The binder covers a patch of short helices and loops on a phage ABA sandwich domain-containing protein from a Pseudomonadota bacterium. This surface combines nonpolar side chains, including several prolines and an aromatic ring, with a pair of neighboring glutamates.

Target sequence: MLKNDPATMPASKTLNNLIAEEFMKLVPWPEQDPWKPGKLFKSRPAVEGEKPKPIEAPDYSGKIAPAWRVLEKINRQHPVELKSDITGQWFVKFGKRSVVGETAPLAICRAALLSLRPAREIEEDSSEY

The starting design is a nanobody (VHH): EVQLVESGGGLVQPGGSLRLSCAASGVSPNFNVTGWFRQAPGKGREFVATHLSLIGYGRTNYADSVKGRFTISRDNAGNSVYLQMNSLRAEDTAVYYCLFVDLGTAPGAEPPPYWGQGTQVTVSS

In silico complex, binder last:
């Protein structure tokens, strides 16, 4: 894999923040530097009328419970397979694509990043704006 | 090695326009954040605009103070980043810095931001 391929991103707060904002659509807490590892998001209150609190992104890339919610969201749009081999590698297949990671949470997060590509895409060059 | 060179700053009247450019080398076209921050005299560095690039996916964000007036863009090769600034105001006066963050950093490392040296924008009648 190439160094700058999403299938090579490590488990990290950076990956968690990308999953939170771009895939899971958590709303960033206001007035922050958008690219720091400690980026905060608005919580989703369980009780109507409670105000959101600033929270870190769930540990999607390091913990299976938050990662499973990511896999469930991928599965709303694609059939998914999650499997491992005897070497301890984990594979996620979604639609016609697949990714690998050294843990299930990591493979799931890499799959989520790749799923952000539209199924059909016509891209044009960006000119000067 | 990442190198960033800004250009396009200058003196402009209120209501005018400027286009900033950032020539980037040592970066890939994807798995990065590019953007612009600014710093007015005696103030901290302030977010202006960013563009997240992933394979087949991109997203821009703007500070509320510049939405509808500023537009970030990037050429196809990913080597140049632009900021089109329209309807300029006195409060836009600042040194503008180009930002790059390489998201493909090795495990266990935080991706360091790379900054240009800055280009001065002055909005004055």
């Amino acid at each position: 894999m190439l160094k700058n391929d999403p299938a090579t991103m490590p488990a990290s707060k950076t990956l968690n923040n990308l999953i939170a904002e771009e895939f899971m659509k958590l709303v960033p807490w206001p007035e922050q530097d958008p690219w720091k590892p400690g980026k905060l998001f608005k919580s989703r209150p369980a009780v109507e009328g409670e105000k959101p609190k600033p929270i870190e992104a769930p540990d999607y890339s390091g913990k299976i419970a938050p990662a499973w919610r990511v896999l469930e969201k991928i599965n709303r749009q694609h059939p998914v397979e999650l499997k491992s081999d005897i070497t301890g590698q984990w594979f996620v297949k979604f639609g016609k694509r697949s990714v690998v990671g050294e843990t299930a949470p990591l493979a799931i997060c890499r799959a989520a990043l790749l799923s952000l590509r539209p199924a059909r895409e016509i891209e044009e060059d960006s000119s000067e704006y | 090695e990442v190198q960033l060179v800004e250009s396009g700053g200058g003196l402009v009247q209120p209501g005018g326009s400027l286009r900033l450019s950032c020539a980037a080398s040592g970066v890939s076209p994807n798995f990065n954040v590019t953007g612009w921050f600014r710093q007015a005299p005696g103030k901290g560095r302030e977010f202006v605009a960013t563009h997240l690039s992933l394979i087949g996916y991109g997203r821009t964000n703007y500070a509320d103070s510049v939405k509808g007036r500023f537009t970030i863009s990037r050429d196809n090769a990913g080597n140049s980043v632009y900021l089109q600034m329209n309807s300029l105001r006195a409060e836009d006066t600042a040194v503008y810095y180009c930002l790059f963050v390489d998201l493909g950093t090795a495990p266990g490392a935080e991706p360091p931001p790379y900054w240009g040296q800055g280009t001065q924008v002055t909005v004055s009648s």

Residues are numbered sequentially along each chain, not by an antibody scheme, and all mutations are in the binder. Every structure and every effect on binding described here is computed rather than measured.

Leu99Phe changes a CDR3 leucine that rests against the target's Trp35. Is this candidate predicted to bind more strongly or more weakly than the starting design? Much more weakly. No reliable pose emerges. Phenylalanine keeps the nonpolar character, but its rigid ring may not fit where the leucine does.

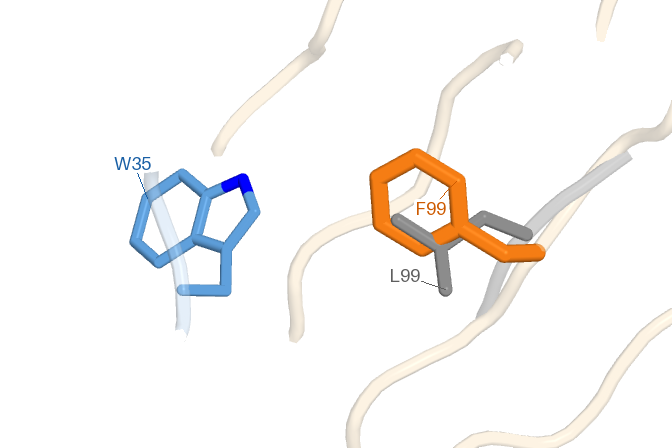
Leu99Phe overlaid on the earlier pose near the target's Trp35, with the old side chain gray, the new one orange and target residues blue. Each close-up shows one of several predicted models, with close polar atoms joined by dashes; the text goes by what most predictions agree on, which may be fewer bonds.

In Leu52Ile+Thr105Asn+Ala106Arg, the CDR2 leucine lies against the target's Leu18 and Glu22, while both CDR3 residues only graze its Pro10. How does the candidate fare in the prediction? Far worse than the starting design, with no dependable placement. Isoleucine branches closer to the backbone and could spoil the fit, but the new polar side chains could equally be responsible.

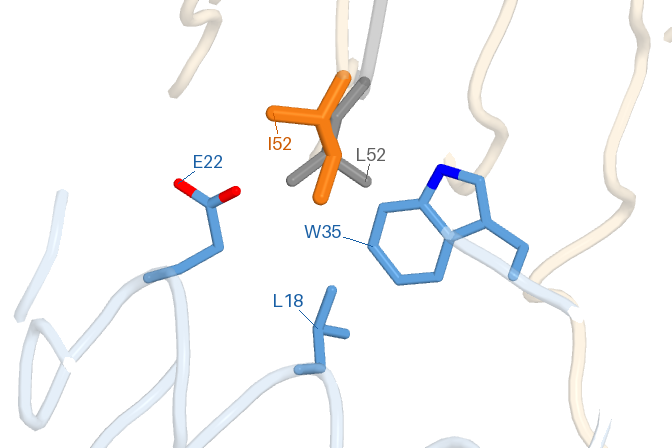
Leu52Ile with the target's Leu18, Glu22 and Trp35.

Phe31Arg+Thr50Leu+Thr105Tyr replaces a CDR1 ring lying on the target's Pro6 and two threonines that brush its Pro34 and Pro10, respectively. Is it worth pursuing for binding? No, it is predicted to bind far worse, and its position is uncertain. Aromatic rings pair well with proline, so losing Phe31 may hurt, though the other mutations add bulk that might also interfere.

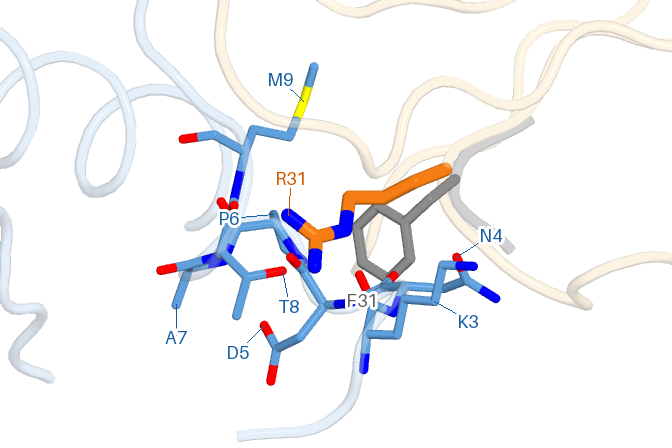
Phe31Arg overlaid on the earlier pose, beside the target's stretch from Lys3 to Met9.

Val33Ile+Gly56Gln+Pro111Ser alters a valine just reaching the target's Trp35, a glycine skimming its Arg117 and Pro118, and a proline set against its Thr14. Should we expect a stronger binder or a weaker one? A much weaker one, with no credible pose. Glycine permits unusual backbone angles and proline restricts them, so replacing either might reshape a binding loop.

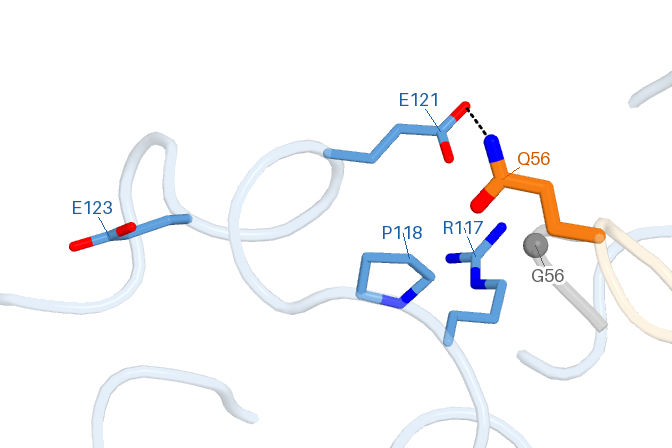
Gly56Gln with the target's Arg117, Pro118, Glu121 and Glu123.

Asn30Gly+Thr105Val removes a CDR1 side chain with no lasting target contact and makes the threonine near the target's Pro10 nonpolar. How does its modelled binding compare with the starting design's? It is worse, and the binder cannot be placed reliably. The small amount of contact at stake does not explain this.

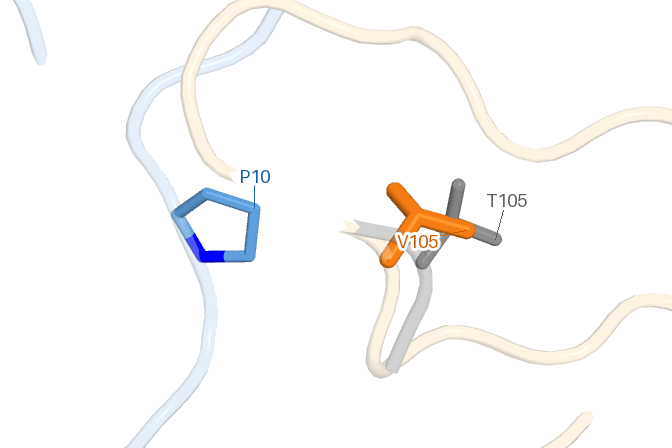
Thr105Val with the target's Pro10.

Tyr57Ser shortens a CDR2 residue that hydrogen-bonds to the target's Glu22 and lies against both Glu22 and Leu116. Do the predictions make it worth pursuing? No, it comes out far worse, without a trustworthy pose. Serine retains a hydroxyl but probably cannot reach the glutamate, and it has no ring to cover the leucine.

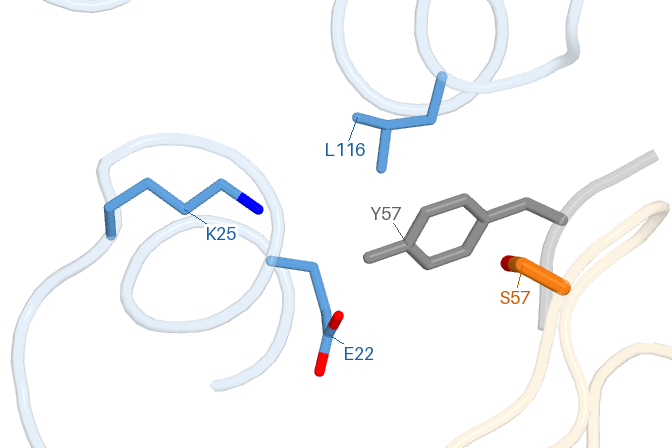
Tyr57Ser with the target's Glu22, Lys25 and Leu116.

Phe31Trp+Tyr57Met+Pro111Tyr changes three binder residues that meet the target at Pro6, at Glu22 and Leu116, and at Thr14, respectively. Is predicted binding stronger or weaker? Much weaker, and no clear pose is found. Methionine cannot donate the tyrosine's hydrogen bond, which may matter, although the two larger rings could also crowd the interface.

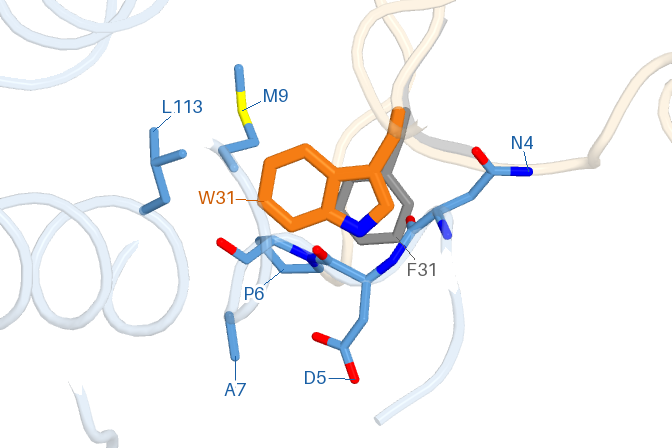
Phe31Trp overlaid on the earlier pose, near target residues including Asn4, Pro6, Met9 and Leu113.

Ile55Gly+Gly104Ile+Gly108Asp removes a CDR2 side chain resting on the target's Pro6 and adds side chains at two CDR3 glycines that make no steady contact. How does it fare in the model? Better, and it becomes the best design so far. The pose shifts, and Gly55 has no regular partner. Ile104 settles on the target's Thr8 and Met9. Asp108 meets the target's Ser12, Lys13 and Pro37, and hydrogen-bonds to the backbone of Lys13 and Thr14 as well as to Thr14 itself. A carboxylate suits such hydrogen-bond donors, and isoleucine suits methionine, so the gain plausibly comes from CDR3, though no mutation is isolated.

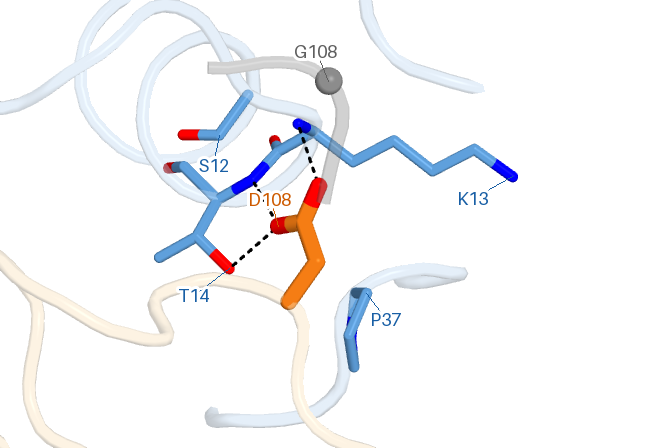
Gly108Asp with the target's Ser12, Lys13, Thr14 and Pro37, the old binder overlaid on the new pose.

In Leu54Trp+Arg59His+Leu103Gln, the binder's Leu54 lightly touches the target's Leu18, Leu113 and Leu116. Its Arg59 forms salt bridges with the target's Glu21 and Glu22, and its Leu103 lies on the target's Met9. Is this one worth pursuing? No, predicted binding is far worse than for the best design so far, and the pose is unresolved. Histidine is shorter than arginine and mostly neutral, so it probably loses the salt bridges. The bulky tryptophan and polar glutamine may contribute too.

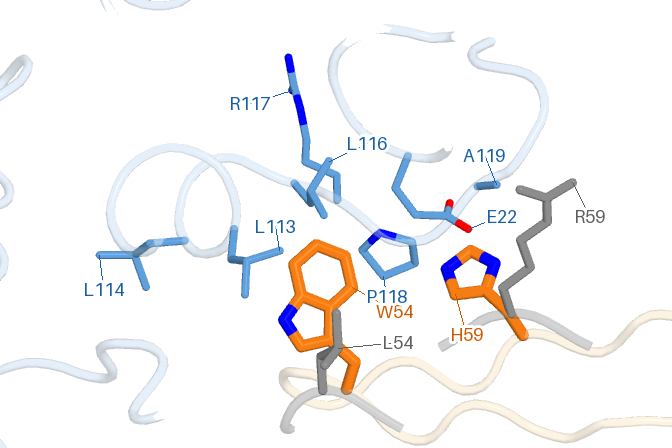
Leu54Trp and Arg59His overlaid on the earlier pose, near target residues including Glu22, Leu113 and Leu116.

Leu103Tyr changes only that CDR3 leucine on the target's Met9. Is the computed result a stronger binder or a weaker one? A much weaker one, which cannot be positioned with confidence. Together with the glutamine candidate, this suggests that the site prefers a compact nonpolar side chain.

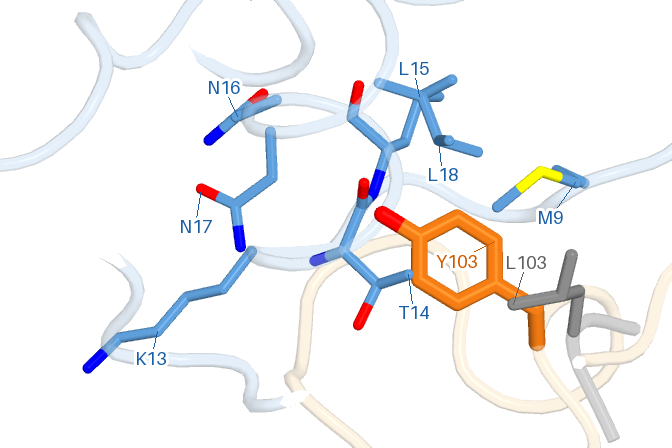
Leu103Tyr overlaid on the earlier pose, near the target's Met9 and its stretch from Lys13 to Leu18.

Val33Thr+Ile104Leu+Asp108Gly alters the valine grazing the target's Trp35, the isoleucine on its Thr8 and Met9, and the aspartate bonded to its Lys13 and Thr14. How is it expected to fare against the best design so far? Worse. In a shifted pose, Thr33 has no stable contact, Leu104 only skims the target's Asp5, Thr8 and Met9, and Gly108 just reaches its Pro10. The binder's Arg45 also loses a salt bridge to the target's Asp33. Looser packing and missing hydrogen bonds likely outweigh a few gains elsewhere.

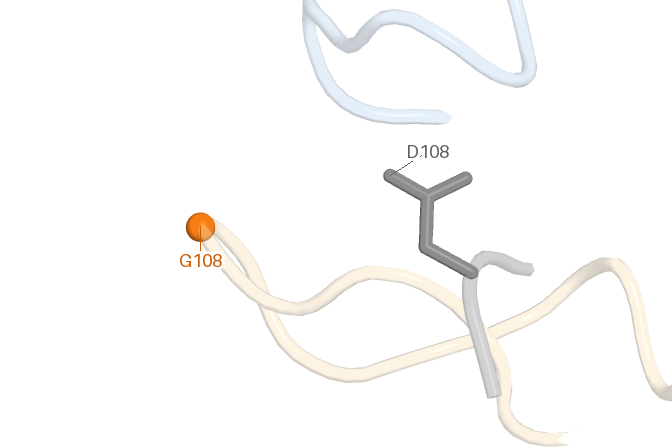
Asp108Gly, with the old binder overlaid on the new pose and no target residue close enough to draw.

Asn30Gly, now on its own, removes an asparagine that still has no steady partner. Is it worth pursuing for binding? Not here, as the prediction is about the same, and it is not kept. Gly30 also makes no lasting contact. The binder's Val101 gains the target's Trp35 while its Arg45 loses the target's Asp33 and Trp35, possibly an even trade.

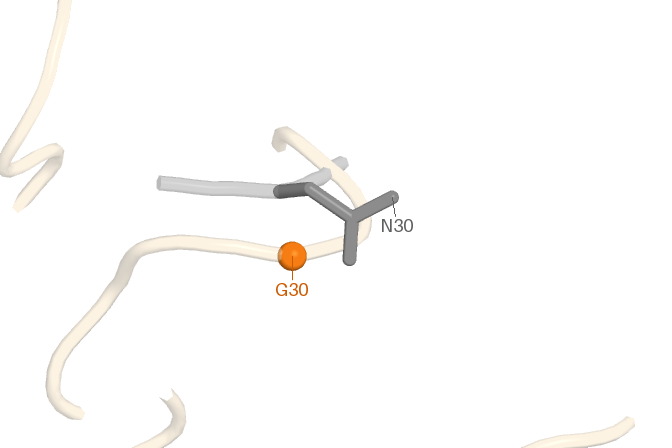
Asn30Gly, with no target residue close enough to draw.

Tyr57Trp+Ala109Ser+Pro111Ser replaces the tyrosine on the target's Glu22 and Leu116, an alanine brushing its Pro37, and a proline that now rests on its Trp35. Does the model favor stronger or weaker binding? Much weaker, with no convincing pose. Tryptophan is aromatic but lacks the hydroxyl, and serine at 111 may loosen CDR3. Either could account for the drop.

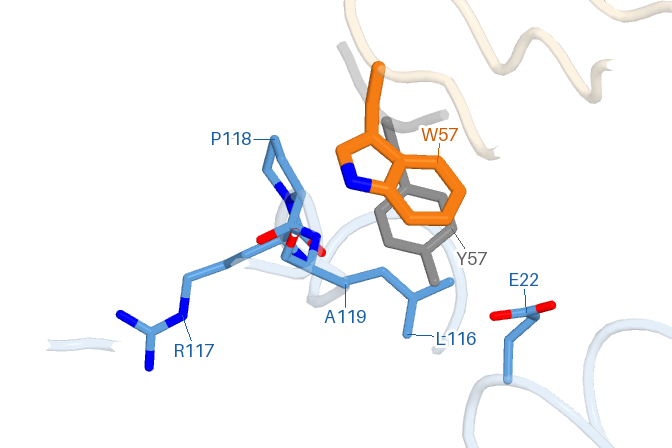
Tyr57Trp overlaid on the earlier pose, near target residues including Glu22, Leu116 and Arg117.

Pro29Ser+Thr105Val changes a CDR1 proline and a CDR3 threonine, neither in steady contact with the target. How does it fare computationally? Better, and it takes over as the best design so far. Ser29 makes no regular contact, and Val105 only grazes the target's Pro10 and Thr14. The pose shifts, however. The binder's Phe37 and Val101 gain the target's Trp35 and its Leu54 gains the target's Leu18, while its Arg45 and Leu103 lose contacts. The benefit is probably indirect, through better nonpolar packing. Thr105Val also appeared in a weaker candidate, so its partner mutation or the surrounding sequence seems to matter.

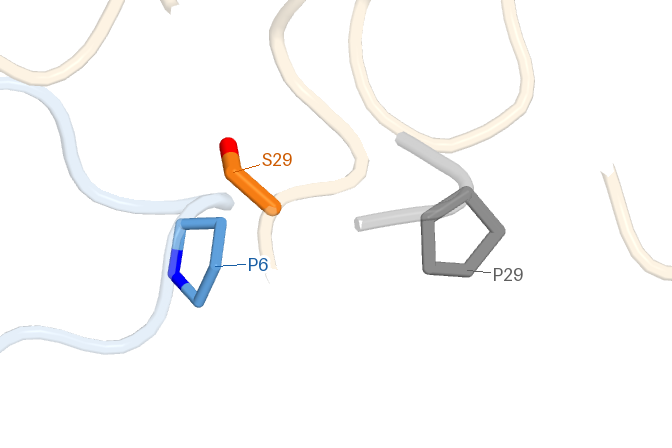
Pro29Ser with the target's Pro6, the old binder overlaid on the new pose.

Ser29Pro+Gly55Asp+Asp108Gly restores the proline, adds a charge at a glycine skimming the target's Arg117, and removes the aspartate. In the current pose, neither Ser29 nor Asp108 holds a steady contact. Is it worth pursuing? No, it is predicted to bind worse. Pro29 and Gly108 find no lasting partners, and Asp55 only brushes the target's Arg117, without a salt bridge. As the pose shifts, the binder's Glu110 gains hydrogen bonds, but its Leu54 and Leu103 leave the target's Leu18 and Thr14, respectively. Altered loop shapes may be the cause.

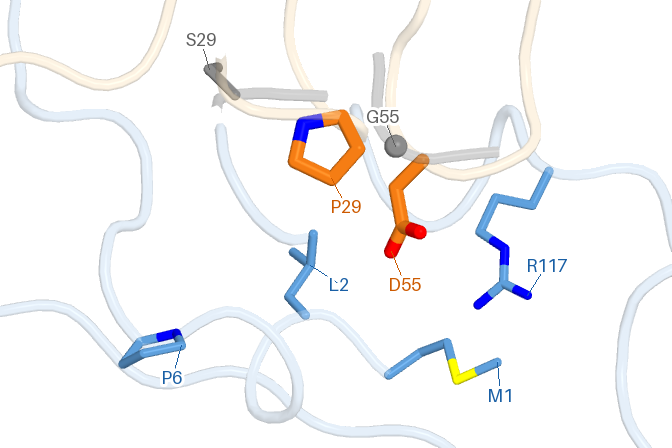
Gly55Asp and Ser29Pro with the target's Met1, Leu2, Pro6 and Arg117.

Asn30Gly returns, this time next to Ser29, and the asparagine again has no steady target contact. Is the candidate predicted to be stronger or weaker than the best design so far? Stronger, and the mutation is kept. Gly30 lightly touches the target's Lys3 and Asn4, while the binder's Phe31 gains the target's Asn4 and its Ile104 gains the target's Thr8. Glycine may let CDR1 settle closer. Since it made no difference earlier, the benefit appears to depend on Ser29, Val105 or the pose they produce.

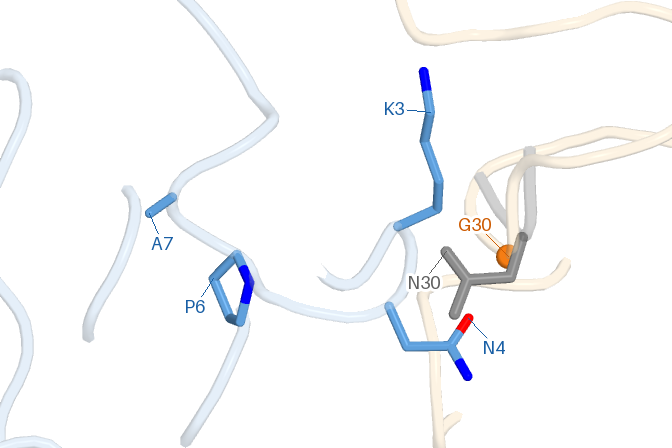
Asn30Gly with the target's Lys3, Asn4, Pro6 and Ala7.

This candidate is the best overall, with a confidently modelled interface and predicted binding far better than the starting design's. It carries Pro29Ser+Asn30Gly+Ile55Gly+Gly104Ile+Thr105Val+Gly108Asp.

Final sequence: EVQLVESGGGLVQPGGSLRLSCAASGVSSGFNVTGWFRQAPGKGREFVATHLSLGGYGRTNYADSVKGRFTISRDNAGNSVYLQMNSLRAEDTAVYYCLFVDLIVAPDAEPPPYWGQGTQVTVSS

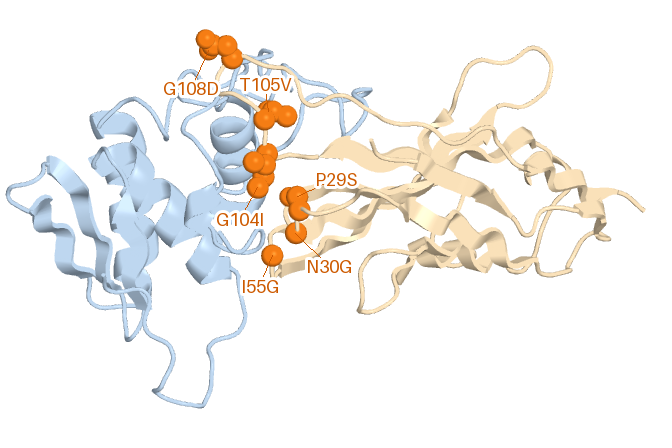
The whole final complex, with the target pale blue, the binder pale orange and the side chains that differ from the start as orange spheres.

The predictions favor a binder that surrounds the target's Trp35 with nonpolar side chains, here Phe37, Leu99, Val101, Pro113 and Trp115, while the binder's Phe47 covers the target's Pro34. At the target's Glu21 and Glu22, they favor a long positive side chain, Arg59, alongside Tyr57, which supplies both a hydrogen bond to Glu22 and a ring for the target's Leu116. Binder leucines at 52, 54 and 103 cover the target's Leu18, and Phe31 and Ile104 hold its N-terminal stretch around Met9.

The predictions also favor serine and glycine at binder positions 29 and 30 in this setting. Both candidates that drop Asp108 fare worse, though each has other mutations and the aspartate's contacts do not persist across poses. The clearest things to avoid are aromatic replacements for Leu99 or Leu103 and shortening Tyr57 to serine, each of which alone sharply lowers predicted binding. Replacing Phe31, Arg59 or Pro111 also looks unfavorable, but that evidence comes only from combined mutations.